Target, a bacterial DUF2442 domain-containing protein: MLLSISKIDNLGAGKYLLTFNNGKSGTVDCTVLGNEEPAGVFNVLKQADFASKASLEHGTLTWPGELDVAPEYLYFLAFKAESDLQETFMAWGYRK

Starting design, a 63-residue minibinder: MEVDGARVYVFRSLNNGRVVYRVVVESDEGRQVFYVEEKEFEEHREEVIRELVERFREFLRSQ

Here is the predicted structure of the unmutated complex.
Amino acid sequence: MLLSISKIDNLGAGKYLLTFNNGKSGTVDCTVLGNEEPAGVFNVLKQADFASKASLEHGTLTWPGELDVAPEYLYFLAFKAESDLQETFMAWGYRK
Amino acid sequence: MEVDGARVYVFRSLNNGRVVYRVVVESDEGRQVFYVEEKEFEEHREEVIRELVERFREFLRSQ
Repeated sequence: MLLSISKIDNLGAGKYLLTFNNGKSGTVDCTVLGNEEPAGVFNVLKQADFASKASLEHGTLTWPGELDVAPEYLYFLAFKAESDLQETFMAWGYRK
Repeated sequence: MEVDGARVYVFRSLNNGRVVYRVVVESDEGRQVFYVEEKEFEEHREEVIRELVERFREFLRSQ
């Protein structure tokens, strides 16, 4: 099954409750994505007003300017502390 | 946009600190998502899109 987001709830200030197509839900703070190096085009996400303007398009969070985030990466950010998922995150290359 | 009967959507996508292009190709018969390295897509955009649409059609034929 291709991982995708089936529902978003805009919590304000760039935070979203995301529901994935496997039934799991979790919160992500999208403003922290604006600090990732070297992805400078996404620095605009530091601005909470802009980060709060996402919509659900083609299975993921999408912002004005044809900017989106890989659903697997959002899943990682939402659930990175969950012990059951560490093998999955290693397979996706997000953890050693 | 539409290419040979398929709808194509292009996004710059953040994935673990890197920017890649996420290219969604769909029709009434199915949907595929492709990731393309930023430099390859920016330098060869039209050629890459045509290739991805052809790969999508091969995918549909293999179903």

The binder's second strand pairs with the target's strand at Glu66 to Val69, with backbone hydrogen bonds running from binder Arg12 and Leu14 to target Glu66, Asp68 and Ala70. On one side lies a hydrophobic patch of target Leu33, Val41, Phe42 and Leu67; on the other, a more polar surface with Glu57, His58 and Asp68. Target Tyr73 and Tyr94 meet the end of the binder strand. All structures and binding effects described here are computed, not measured.

In the first step, Y9H+N15D is predicted to keep binding steady. Binder His9 rests against target His58 as the tyrosine did. Asp15, much like asparagine in shape, still packs on target Ala70 and Tyr94 and hydrogen-bonds to the latter. Binder Arg31 loses its hydrogen bond to the His58 backbone without evident cost. The starting design remains the running best.

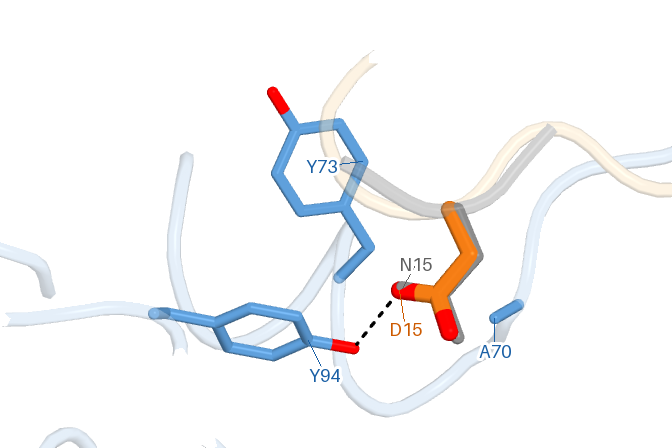
N15D beside target Ala70, Tyr73 and Tyr94, with the old side chain gray, the new one orange and target residues blue. Here and below, any dashes link polar atoms that lie close in one sampled model; the description keeps to bonds found in a majority of the models.

L14V probably leaves the binder holding the target less tightly, by the model's estimate. Valine keeps the backbone pairing and the contacts with target Leu33 and Phe42, and adds Val69. Being shorter and branched near the backbone, it may nevertheless fill the patch less well. Leucine stays.

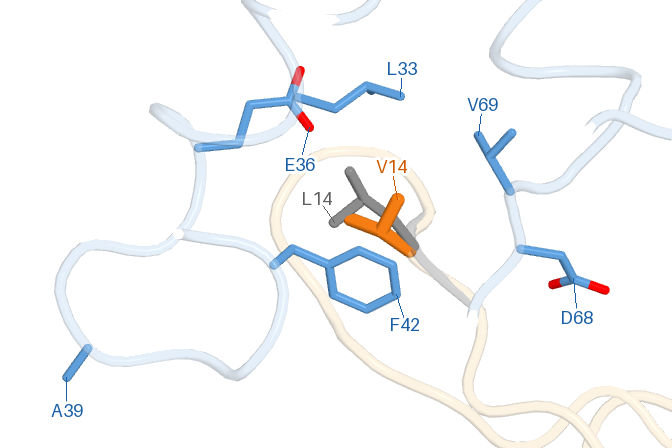
L14V among target Leu33, Phe42 and Val69.

For L14Q, predicted affinity declines from the running best. Glutamine still touches target Phe42 and gains a hydrogen bond to Glu36, but loses Leu33. A polar amide seems a poor exchange for hydrocarbon here, and the substitution is dropped.

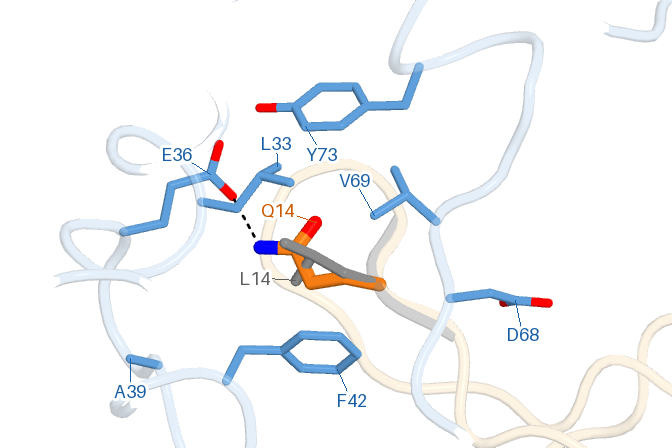
L14Q with target Leu33, Glu36 and Phe42.

Here N15Q+V19L lowers predicted binding sharply. The longer Gln15 loses both packing and hydrogen bonding with target Tyr94, while Leu19, on the binder's third strand, touches Ala39 as well as Phe42. Neighboring links to target Glu36 and the Ala70 backbone break. The added bulk may displace this end of the binder, though neither substitution can be blamed separately. Both are discarded.

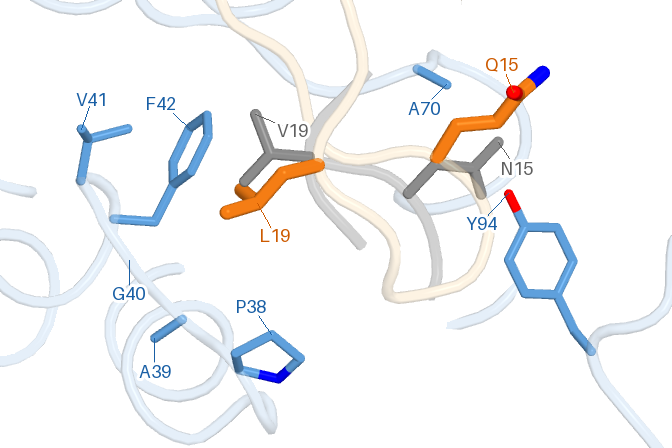
N15Q+V19L with target Ala39, Phe42, Ala70 and Tyr94.

R12W is expected to leave the binder attached much less tightly. Tryptophan keeps the backbone pairing and arginine's packing on target Val41 and Leu67, and even reaches Phe42, while binder Arg31 leaves His58. These contacts hardly explain so large a loss; perhaps the rigid ring fits less comfortably than a flexible chain. Arginine is retained.

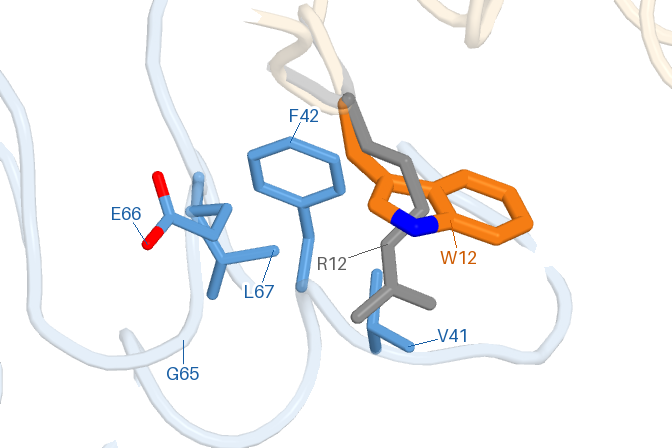
R12W against target Val41, Phe42 and Leu67.

With R12D+R22Y, computed affinity falls far below the running best, and no reliable bound arrangement emerges. The pair removes binder Arg12's packing chain and Arg22, which formed a salt bridge with target Asp68 and a hydrogen bond to the His58 backbone. It also brings negative charge toward an acidic strand. Any of these could contribute, and the pair is set aside.

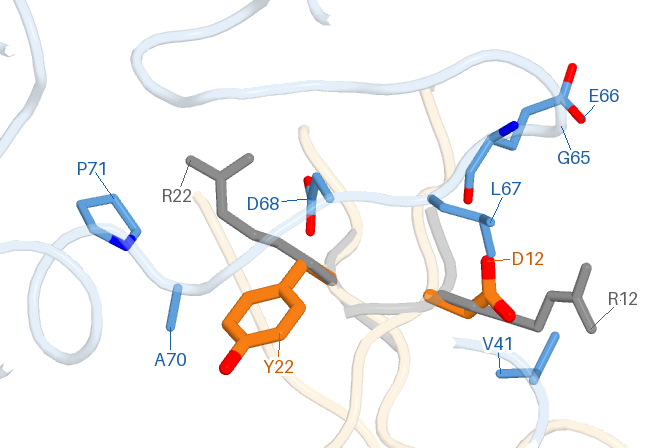
R12D+R22Y laid onto the earlier design's pose, near target Val41, Glu66, Leu67 and Asp68.

Here Y9T+L14V greatly lowers predicted binding, and the model cannot place the binder with confidence. L14V alone was less damaging, so removing the ring that binder Tyr9 laid against target His58 plausibly adds to the loss. Neither is kept.

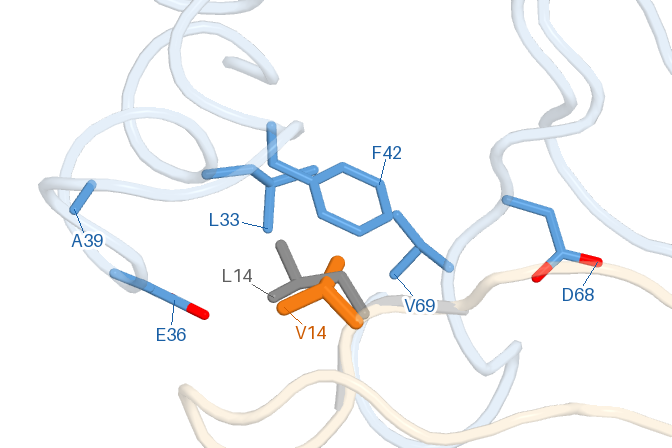
L14V near target Leu33, Phe42 and Val69.

N15P probably leaves the binder bound far less tightly, with no dependable pose in the prediction. Proline cannot reproduce the side-chain hydrogen bond to target Tyr94, and its ring may distort the backbone right beside the paired strands. The starting design still stands.

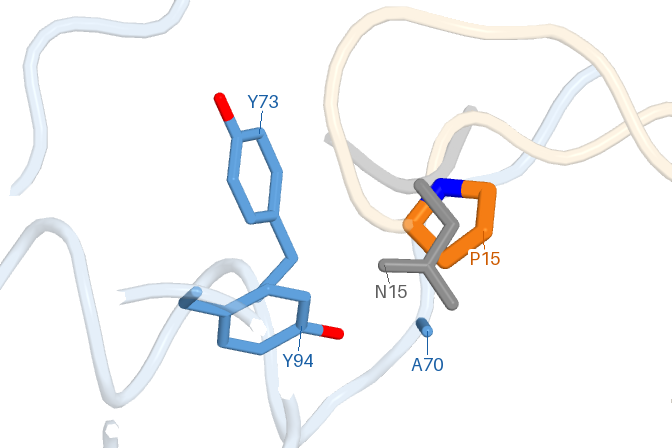
N15P near target Ala70, Tyr73 and Tyr94.

For F11Y+S13T, predicted affinity improves on the running best. Binder Tyr11 preserves the ring's packing on target His58, Thr62, Glu66 and Asp68, and its hydroxyl adds a hydrogen bond to Glu57. Thr13 keeps the hydrogen bond to target Asp68 and trades one to the Ala70 backbone for packing on Asp68, Val69 and Ala70. Either may help, and both pass into the new running best.

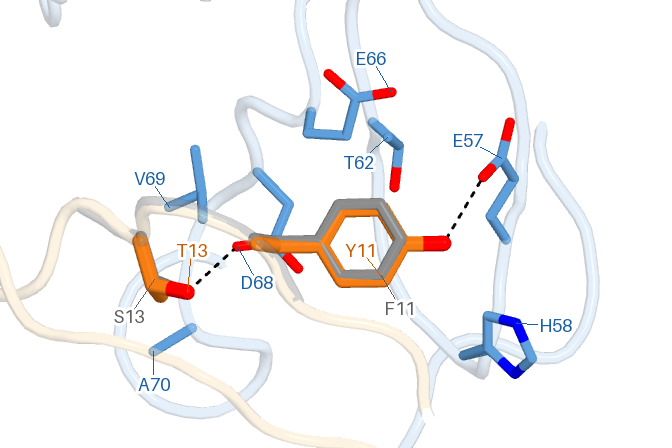
F11Y+S13T with target Glu57, His58, Asp68 and Ala70.

Here L14F+Y35W lowers modelled binding by a wide margin. Binder Phe14 spreads onto target Glu36, Val69 and Tyr73, and Trp35, on the fourth strand, settles on Ala70, which tyrosine only grazed. Yet binder Arg12 loses target Val41. Crowding by either larger ring is a possible cause, and the pair is dropped.

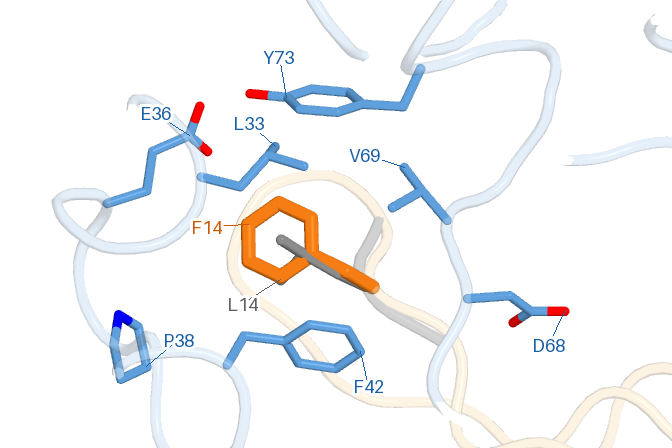
L14F among target Leu33, Glu36, Phe42, Val69 and Tyr73.

R12K+V19A is expected to leave the binder holding less tightly. Lys12 preserves the charge and the contact with target Val41 but loses Leu67, and Ala19 scarcely reaches Phe42. Both thin the cover over the hydrophobic patch, which may explain the decline. Neither is carried forward.

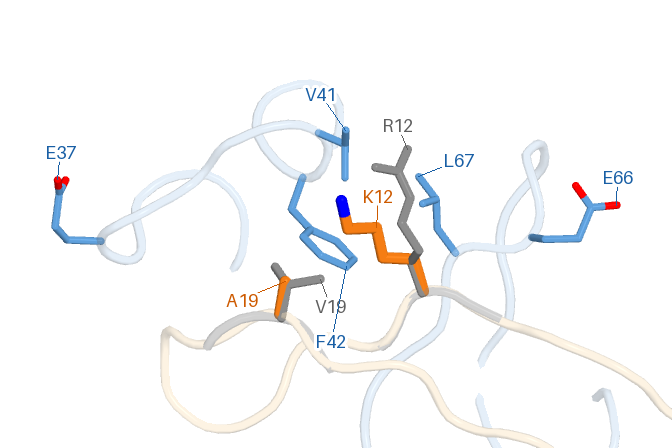
R12K+V19A with target Val41, Phe42 and Leu67.

With Y11K+T13S, computed affinity declines from the running best. Lys11 makes a salt bridge with target Glu57 but gives up His58, while Ser13 regains the hydrogen bond to the Ala70 backbone and loses packing on Val69 and Ala70. The polar gains apparently do not repay the lost packing, so tyrosine and threonine stay.

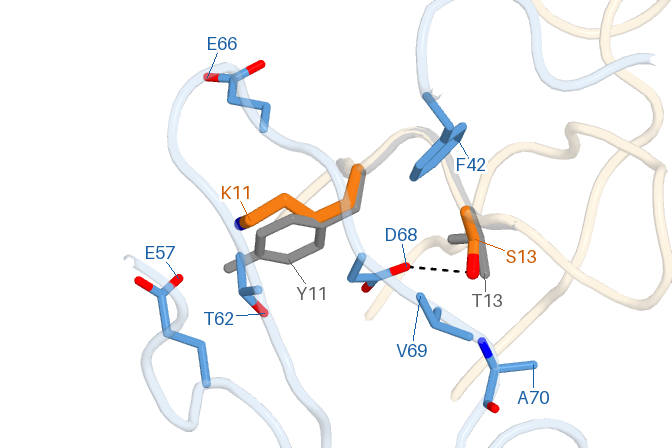
Y11K+T13S with target Glu57, Thr62, Asp68 and Ala70.

Here E54R keeps predicted binding steady. The position lies on the binder's second helix, where neither side chain makes lasting contact with the target, consistent with a charge reversal mattering little. The running best is unchanged.

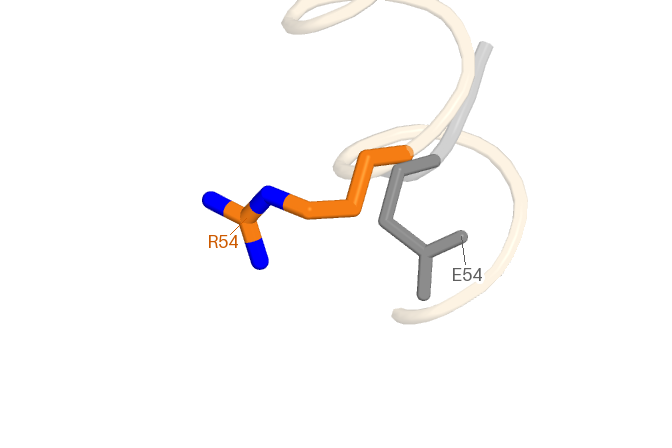
E54R, with no target residue close enough to be drawn.

N15D+R31E probably leaves the binder gripping more tightly, according to the calculation, and becomes the running best. Asp15 keeps asparagine's contacts with target Ala70 and Tyr94, and Glu31, like the arginine before it in this design, only brushes His58. Binder Tyr11 shifts from packing on His58 to hydrogen-bonding with it. The substituted residues' contacts do not explain the gain, and since N15D was neutral alongside Y9H, the credit remains uncertain.

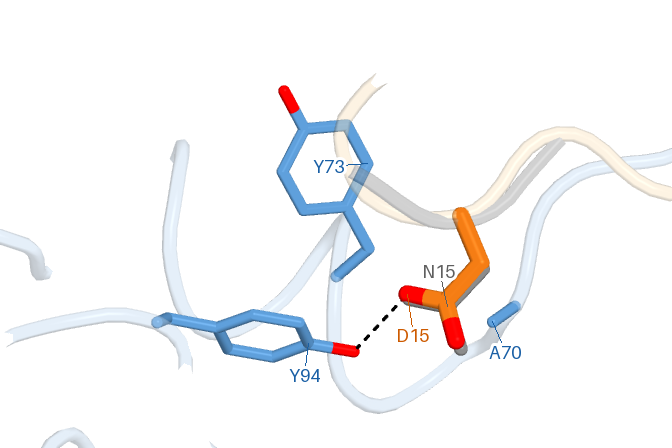
N15D beside target Ala70, Tyr73 and Tyr94.

For T13H, predicted affinity improves on the running best. Histidine retains the hydrogen bond to target Asp68 and packs on Asp68 and Ala70, though no longer on Val69. Its binder neighbors gain contacts, Arg12 with target Phe42 and Leu14 with Val69, suggesting that the strand seats more snugly. His13 is carried forward.

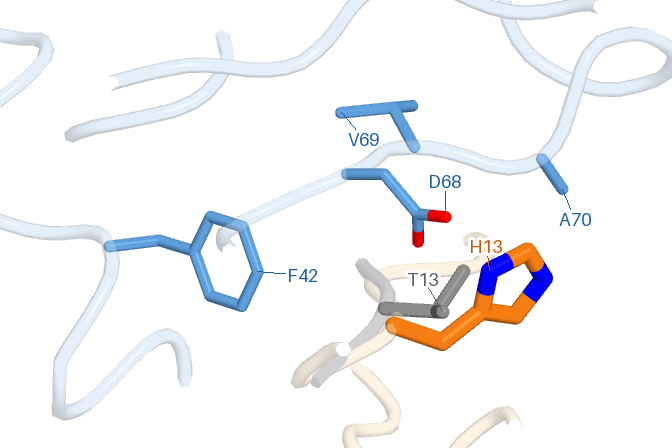
T13H with target Phe42, Asp68, Val69 and Ala70.

Here H13S lowers predicted binding. Serine hydrogen-bonds to target Asp68 and the Ala70 backbone, but the ring's packing disappears, along with the contacts just gained by binder Arg12 and Leu14. Hydrogen bonding alone seems insufficient at this position, and histidine stays.

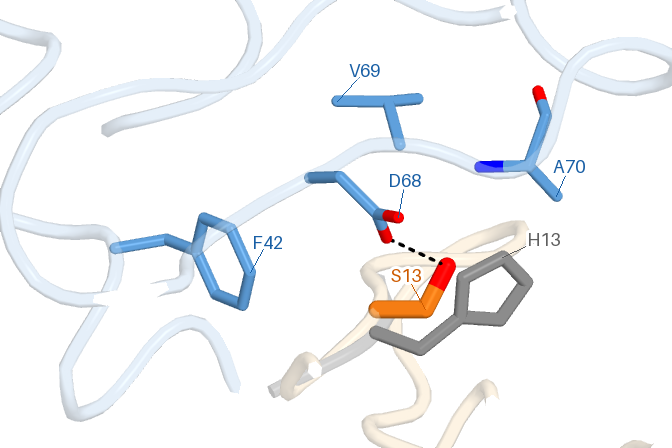
H13S with target Phe42, Asp68, Val69 and Ala70.

Y11F+H13S is expected to leave the binder attached much less tightly. Ser13 behaves as before, while Phe11 keeps the ring packing but cannot hydrogen-bond to target Glu57 or His58. Because the decline exceeds that of H13S alone, the tyrosine hydroxyl appears to matter in its own right. The pair is discarded.

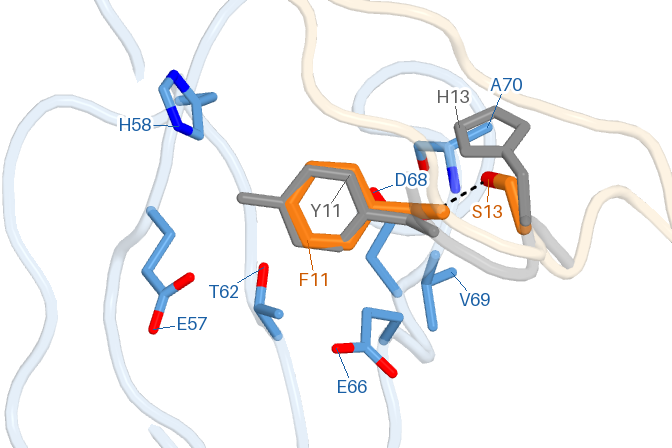
Y11F+H13S with target Glu57, His58, Asp68 and Ala70.

The best design overall carries F11Y+S13H+N15D+R31E. It is predicted to bind far better than the start, through a confidently modelled interface.

Final design: MEVDGARVYVYRHLDNGRVVYRVVVESDEGEQVFYVEEKEFEEHREEVIRELVERFREFLRSQ

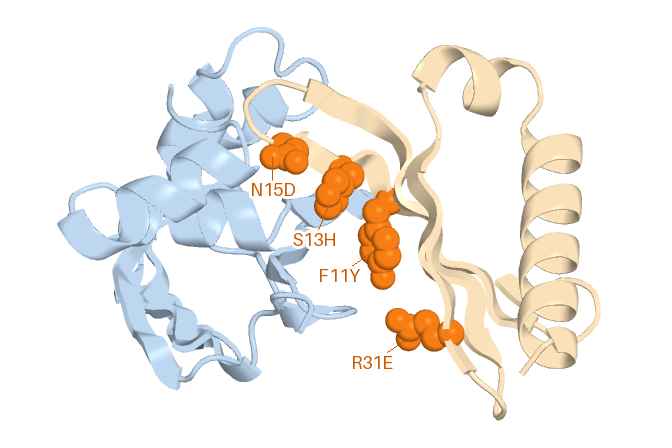
The final complex, with the target pale blue, the binder pale orange and side chains that differ from the start as orange spheres.

For this target, the predictions favor a binder strand that pairs with the backbone at Glu66, Asp68 and Ala70 and presents well-fitted side chains on both faces. Toward the hydrophobic patch, they favor arginine's long flexible chain at binder position 12, leucine at 14 and, less certainly, valine at 19. Toward the polar surface, they favor rings that both pack and hydrogen-bond: tyrosine at 11 for target Glu57 and His58, and histidine at 13 for Asp68. Binder position 15 suits a short asparagine or aspartate facing target Tyr94. A ring at 9 and arginine at 22 look worth preserving, although they were varied only in pairs.

The predictions disfavor valine or glutamine at binder position 14, tryptophan at 12, proline at 15 and a return to serine at 13. Paired substitutions also counsel caution with acid at 12, a longer chain at 15 and extra bulk at 14 or 19. Additional contacts with the hydrophobic patch do not by themselves improve modelled binding; fit appears to count for more than size.